The target, an outer membrane protein from Betaproteobacteria (possibly one domain of it): MMNRRDFLLFAASAAVATALPLPAQAQQLPRTLWIARDNPQDGVLLDISTGKGIAYLQYLLRDVRANRQGLVHPQIVSNLAWVQAWLAHWGLKAPIVATSGLRTEVTNREVGGAHQSQHLPDNNGVFRAVDFWVPGANSEDVARMLEWARTGGVGFYRSSKHIHLDAGRPRSWGLARN

The starting binder, a 75-residue minibinder: EKELFESMMAKIKALREILKGNGLSDKESEELDRDVDNLMKKVEEGYKNGDLKNLEFRKKMFSLFIKIMDKYEKR

Backbone model:
Amino acid sequence: MMNRRDFLLFAASAAVATALPLPAQAQQLPRTLWIARDNPQDGVLLDISTGKGIAYLQYLLRDVRANRQGLVHPQIVSNLAWVQAWLAHWGLKAPIVATSGLRTEVTNREVGGAHQSQHLPDNNGVFRAVDFWVPGANSEDVARMLEWARTGGVGFYRSSKHIHLDAGRPRSWGLARN
Amino acid sequence: EKELFESMMAKIKALREILKGNGLSDKESEELDRDVDNLMKKVEEGYKNGDLKNLEFRKKMFSLFIKIMDKYEKR
Repeated sequence: MMNRRDFLLFAASAAVATALPLPAQAQQLPRTLWIARDNPQDGVLLDISTGKGIAYLQYLLRDVRANRQGLVHPQIVSNLAWVQAWLAHWGLKAPIVATSGLRTEVTNREVGGAHQSQHLPDNNGVFRAVDFWVPGANSEDVARMLEWARTGGVGFYRSSKHIHLDAGRPRSWGLARN
Repeated sequence: EKELFESMMAKIKALREILKGNGLSDKESEELDRDVDNLMKKVEEGYKNGDLKNLEFRKKMFSLFIKIMDKYEKR
């Protein structure tokens, strides 16, 4: 039986539009990410297969209050790219608009974050969370798709239409269950 | 618009095949077929009527797809 994550990864690769050999299909996620910090008009298209692209992504996801950068967990990068690729199959083309990534302890406290927040860096400087929304998409549907992937925590904030995604244990909050 | 239509239809068909692999009862499989057929029909009518150009229509089709996925993956 194929689990939800395998289905979503499989379906994303099938949208490449050709029956590729297995080695090419091992690169099933897109190599690019269209992403902005805070303002969708500031979106940039990053090549997330390169160190330069990842470095710029980490800059965008920095703690802007403290001007501190961290290392983004690869699962966050791949899940954001996967979300964007899936929305494109439905003609829902828009940047990921990140509103939070790395948080220092001070910033985390100021915004009311949990003491064990996945936005806080670990001892190696790696943070495992991003808050974002997607213009023109139904954020609850995007959150539910991520919940199905069960790769980490997924929160939906109905008043702000924002999504929290992390690489912690699978769990969800803020999603309607009926 | 033709490429978008084909992409949507391919995803809906793939969803049906994967969900049927989850060991559905005969009754559940019949319900899935109805839900999938209804969604495919809405996408087909939208393509004929030019509604795929409408962002709100595309958002609705994605929402219906997610509802089917959620309904049959609670096992």

The site included a helical stretch of the target from W86 to W90, the loop residues G91 and L92 after it, and a second helical patch bearing D141, R144, M145 and W148. The binder faced it with helices 1 and 3. All structures and outcomes here were computed, and none was confirmed by experiment. Each trial made replacements in the best binder so far, the template, and was compared with it.

Trial 1 was R58H. In binder helix 3, R58 lay against target G91 and hydrogen bonded to its backbone. In the R58H variant, predicted recognition of the target was far poorer. No reliable pose emerged. Histidine can donate a hydrogen bond, but was probably too short to reach this backbone.

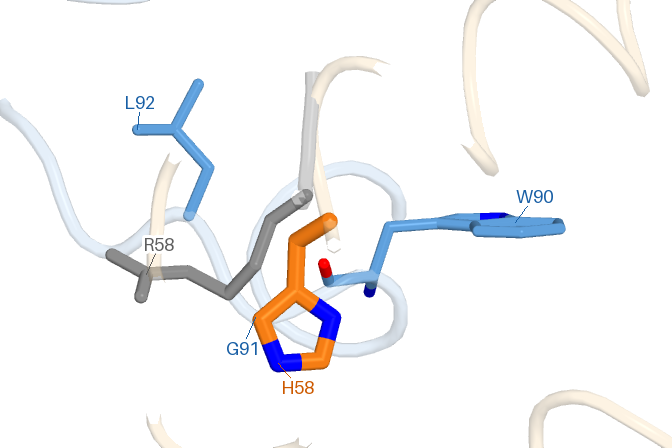
R58H near target W90, G91 and L92, with the old side chain gray, the new one orange and target residues blue. In every panel, a dashed line is a polar contact in that particular model; only those that persist from model to model count as bonds in the text.

Trial 2 was L55V, at a helix 3 leucine that only grazed target L92 and G136. L55V in the binder was expected to leave affinity intact. Valine still brushed L92, and such a marginal contact presumably had little to lose from a shorter side chain.

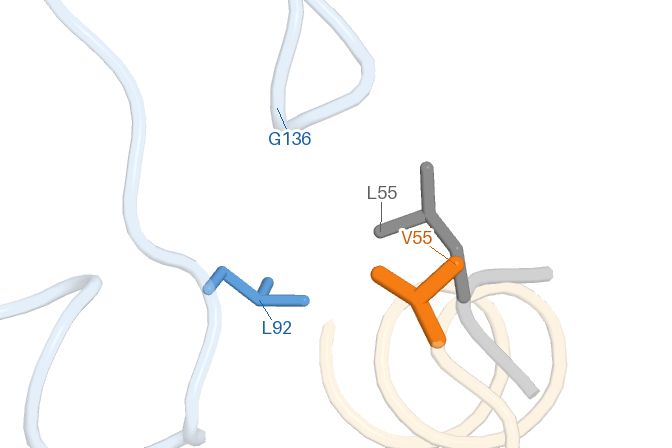
L55V beside target L92 and G136.

Trial 3 was M8A. From helix 1, M8 rested on target W90. With M8A in place, predicted binding fell sharply. The complex could not be modelled with confidence, suggesting that a methyl group could not supply the nonpolar cover methionine gave the tryptophan ring.

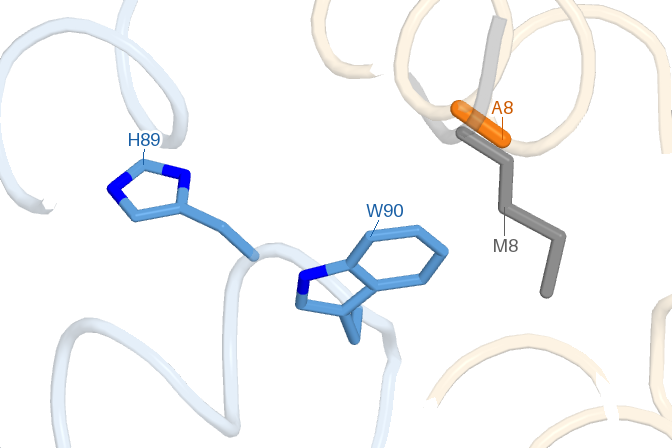
M8A with target H89 and W90.

Trial 4 was F62Y. F62, in helix 3, sat among target L87, W90, L92, D141 and M145. In the F62Y variant, modelled recognition was poorer. The pose shifted: tyrosine gained target W86 but lost M145, and binder M61 came off W90. This largely nonpolar pocket probably accommodated the added hydroxyl badly.

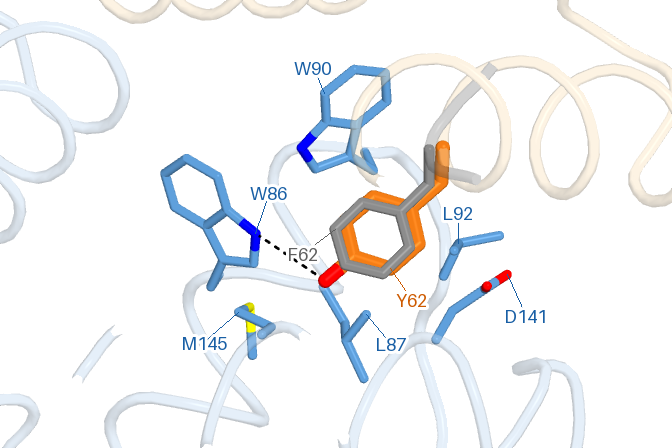
F62Y among target W86, L87, W90, L92, D141 and M145.

Trial 5 was L55F, again at the leucine skimming target L92 and G136. L55F was expected to leave affinity essentially unchanged. The ring made fuller contact with both residues, but burying more surface at this edge apparently added little.

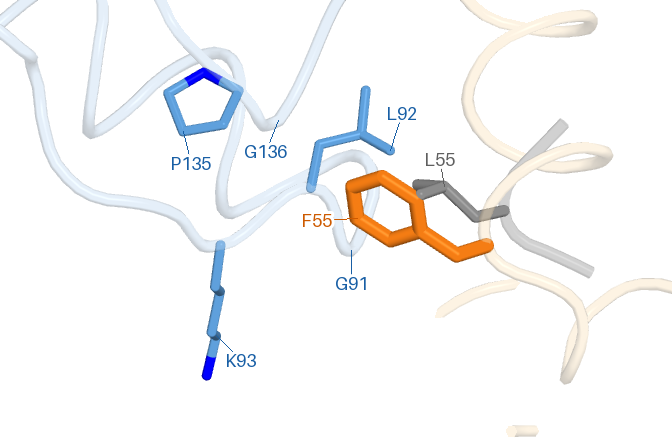
L55F by target L92, G136 and their neighbors.

Trial 6 was S63E. In helix 3, S63 hydrogen bonded to target D141. With S63E in place, computed binding fell steeply. Glutamate put a negative charge close to the aspartate, likely trading a hydrogen bond for repulsion.

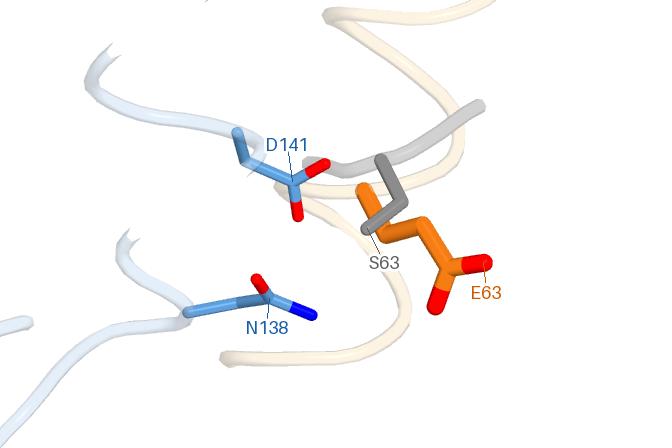
S63E near target N138 and D141.

Trial 7 was L55I, exchanging the leucine at the fringe of target L92 and G136 for its isomer. In the L55I variant, predicted recognition was intact. Isoleucine just reached L92, as valine had, so side-chain branching seemed unimportant here.

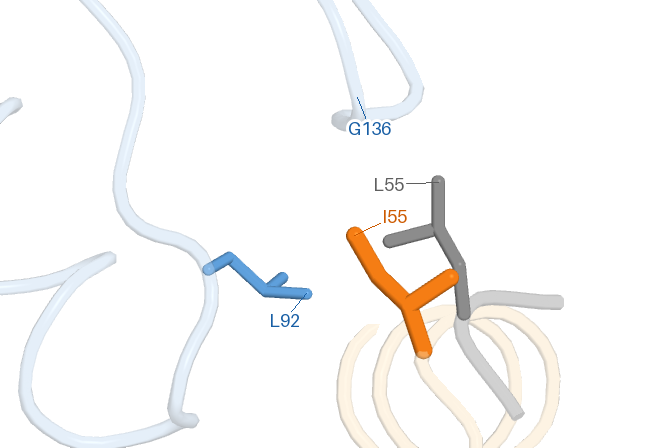
L55I next to target L92 and G136.

Trial 8 was I12A+N22H+S63H+I66R. Binder I12, in helix 1, touched target W90, while the loop residue N22 had no lasting contact. S63 bonded to target D141, and I66, in helix 3, lay across D141, R144 and M145. The combination was expected to lower affinity greatly. There was no dependable pose, and no single replacement could be blamed. Less cover on W90, a disturbed bond to D141 and an arginine beside target R144 were all plausible causes.

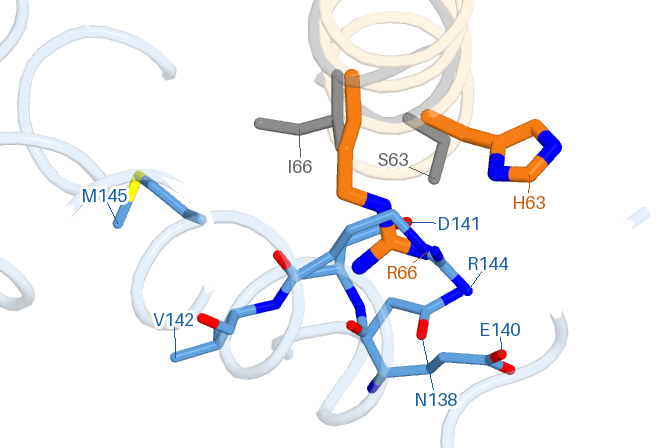
S63H and I66R laid onto the template's pose, near target D141, R144 and M145.

Trial 9 was L55E, placing a charge where leucine lightly met target L92 and G136. With L55E in place, predicted binding stayed level. Glutamate kept both faint contacts, while binder D70 gained a hydrogen bond to target N178 and binder K59 lost target A137. Position 55 was probably exposed enough for a charge to remain solvated.

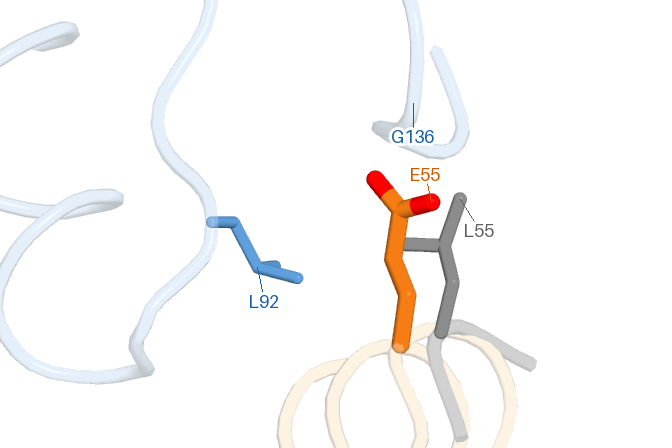
L55E alongside target L92 and G136.

Trial 10 was K11R. From helix 1, K11 lay against target A11, W86 and H89. In the K11R variant, modelled recognition was better. Arginine touched target A19, W86 and H89, and hydrogen bonded to H89 and the backbone of T18. Binder S7 also gained a bond to the H89 side chain. The guanidinium group probably offered hydrogen bonds that lysine could not, with the same charge. This variant became the template.

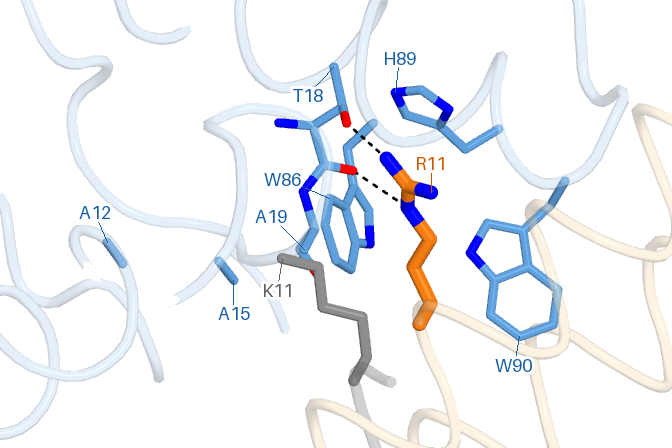
K11R with target T18, A19, W86 and H89.

Trial 11 was M69L. Near the end of helix 3, M69 leaned on target W148. M69L was expected to leave affinity about the same. Leucine kept that contact, so either nonpolar side chain seemed adequate. Elsewhere, helix 1 gained contacts with target F7 and S13 while binder R11 lost target W86. The template retained methionine.

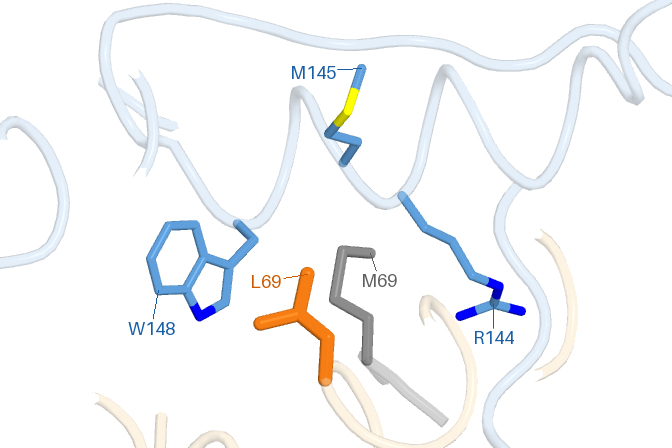
M69L near target R144, M145 and W148.

Trial 12 was R58I, at the arginine bonded to the backbone of target G91. With R58I in place, predicted binding dropped heavily. No trustworthy pose was found, consistent with isoleucine having neither the reach nor a side-chain donor for that bond.

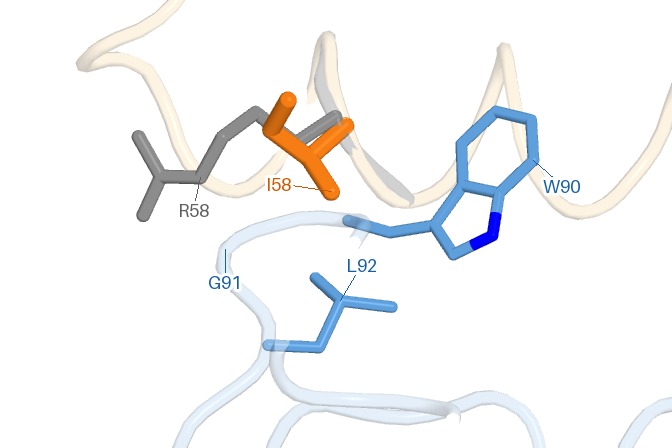
R58I laid onto the template's pose, by target W90, G91 and L92.

Trial 13 was R58M, giving the same partner of target G91 a long, flexible, uncharged side chain. In the R58M variant, computed recognition was much poorer. The pose was again uncertain. Together with histidine and isoleucine, methionine suggested that this position needed both length and a polar, positively charged tip.

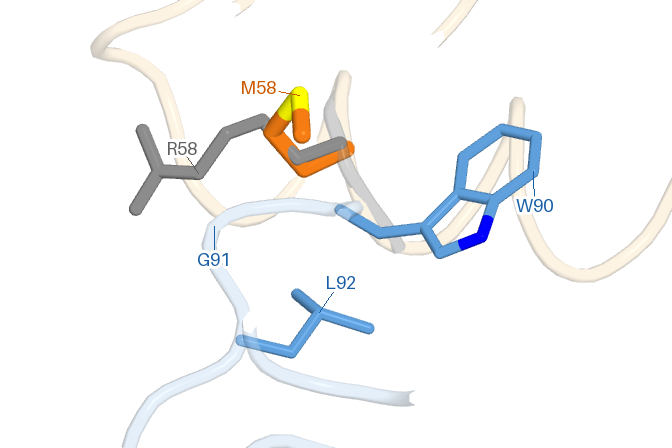
R58M overlaid on the template's pose, with target W90, G91 and L92.

Trial 14 was I12F, at the helix 1 isoleucine resting on target W90. I12F was expected to lower affinity substantially. The binder could not be placed confidently. A rigid ring may have been too bulky for the space shared with the other binder residues around W90.

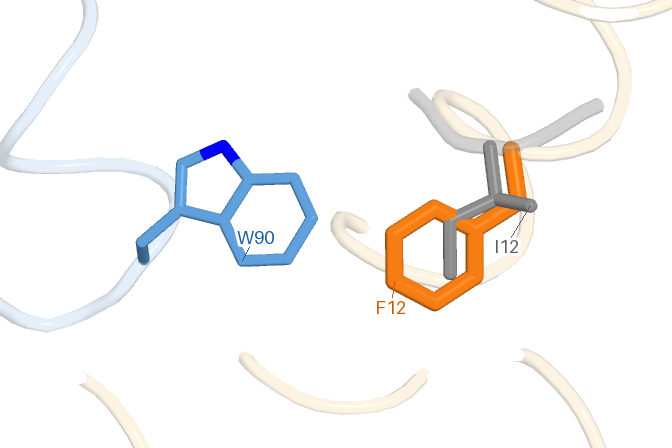
I12F superimposed on the template's pose, next to target W90.

Trial 15 was A14E+L19Y+M69L+E73Q. In helix 1, A14 grazed target A19, and L19 had no persistent contact. Binder M69 and the loop residue E73 both touched target W148, and E73 also lay against target R4, forming a salt bridge. With these replacements in place, predicted binding rose.

The pose shifted. Binder Y19 hydrogen bonded to target W148, L69 and Q73 stayed against that ring, and E14 brushed target P23. The salt bridge disappeared, as did binder I18's contact with target F7. The new tyrosine bond was a plausible contributor, and M69L alone had been neutral, but the gain could not be assigned to any one replacement. All four were carried into the template.

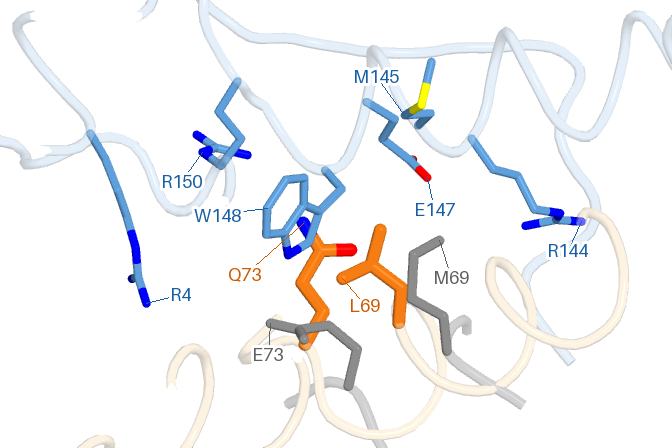
M69L and E73Q near target R4, R144, M145 and W148.

Trial 16 was F65W. In helix 3, F65 sat against target W86 and W90. In the F65W variant, predicted recognition was far poorer. The binder moved, leaving W65 in only faint contact with target A12, and binder Y19 lost its bond to target W148. The larger indole probably did not fit where the phenyl ring had.

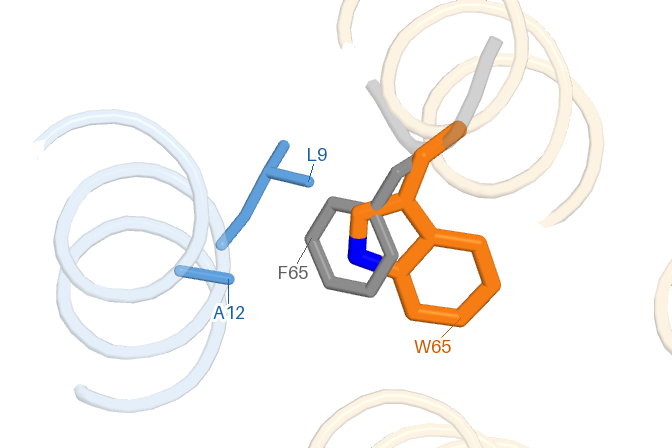
F65W near target L9 and A12, with the old binder laid onto the new pose.

Trial 17 was L69M, restoring the original residue where leucine met target W148. L69M was expected to leave affinity intact. Methionine touched both M145 and W148 of the target, while binder R11 lost its contact with target W90. As in trial 11, the two side chains appeared interchangeable, and the template kept leucine.

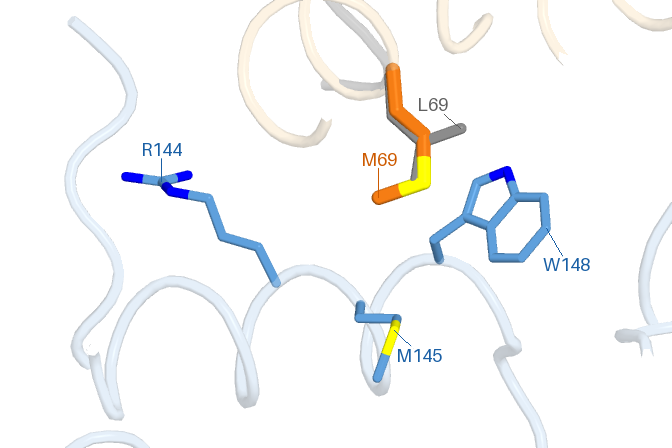
L69M with target R144, M145 and W148.

Trial 18 was E17G+L55M+F62M+L69M. Binder E17, in helix 1, had no stable contact, and L55 skimmed target L92 and G136. F62 filled the pocket of target L87, W90, L92, D141 and M145, and L69 touched W148. With these replacements in place, modelled binding fell sharply.

Binder M62 reached only target L87 and W90, and new hydrogen bonds from binder R58, K59 and Q73 evidently did not compensate. Since position 55 had been tolerant and L69M neutral, an underfilled pocket was a likely cause. Glycine could also have weakened helix 1, and the trial did not separate these effects.

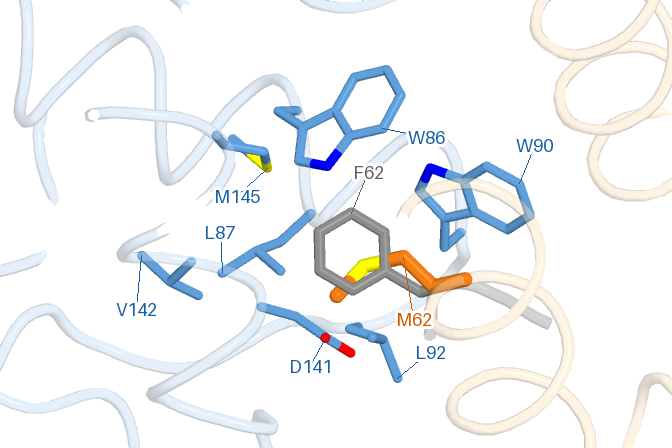
F62M among target W86, L87, W90, L92, D141 and M145.

The best design overall came from trial 15, carried K11R+A14E+L19Y+M69L+E73Q, and had a confidently modelled interface predicted to bind far better than the start: EKELFESMMARIKELREIYKGNGLSDKESEELDRDVDNLMKKVEEGYKNGDLKNLEFRKKMFSLFIKILDKYQKR

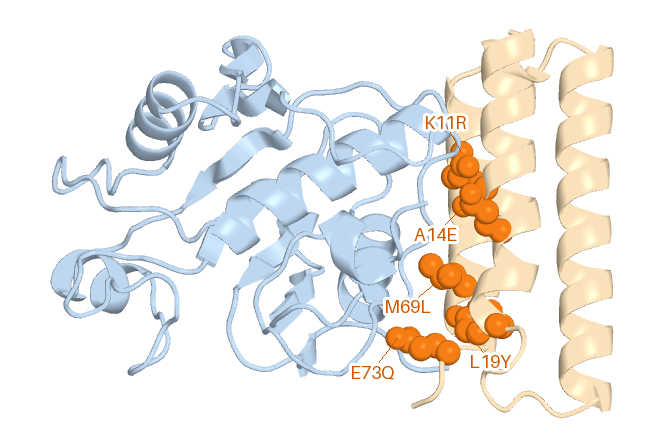
The whole final complex, with the target pale blue, the binder pale orange and side chains that differ from the start as orange spheres.

The predictions favored a closely fitted nonpolar surface around target W90, built from binder M8, I12, F62 and F65. Shrinking position 8, enlarging 12 or 65, or adding a hydroxyl at 62 each lowered predicted binding. Around that core they favored well-placed hydrogen bond donors: arginine at binder 58 for the backbone of target G91, arginine at 11 for H89, and serine at 63 for D141, where an acidic side chain was best avoided.

Target W148 accepted either leucine or methionine at binder 69, and a tyrosine at 19 bonded to it, though that replacement was favored only as part of a group. Position 55 took small, aromatic and acidic side chains alike, making it the freest of the positions tested.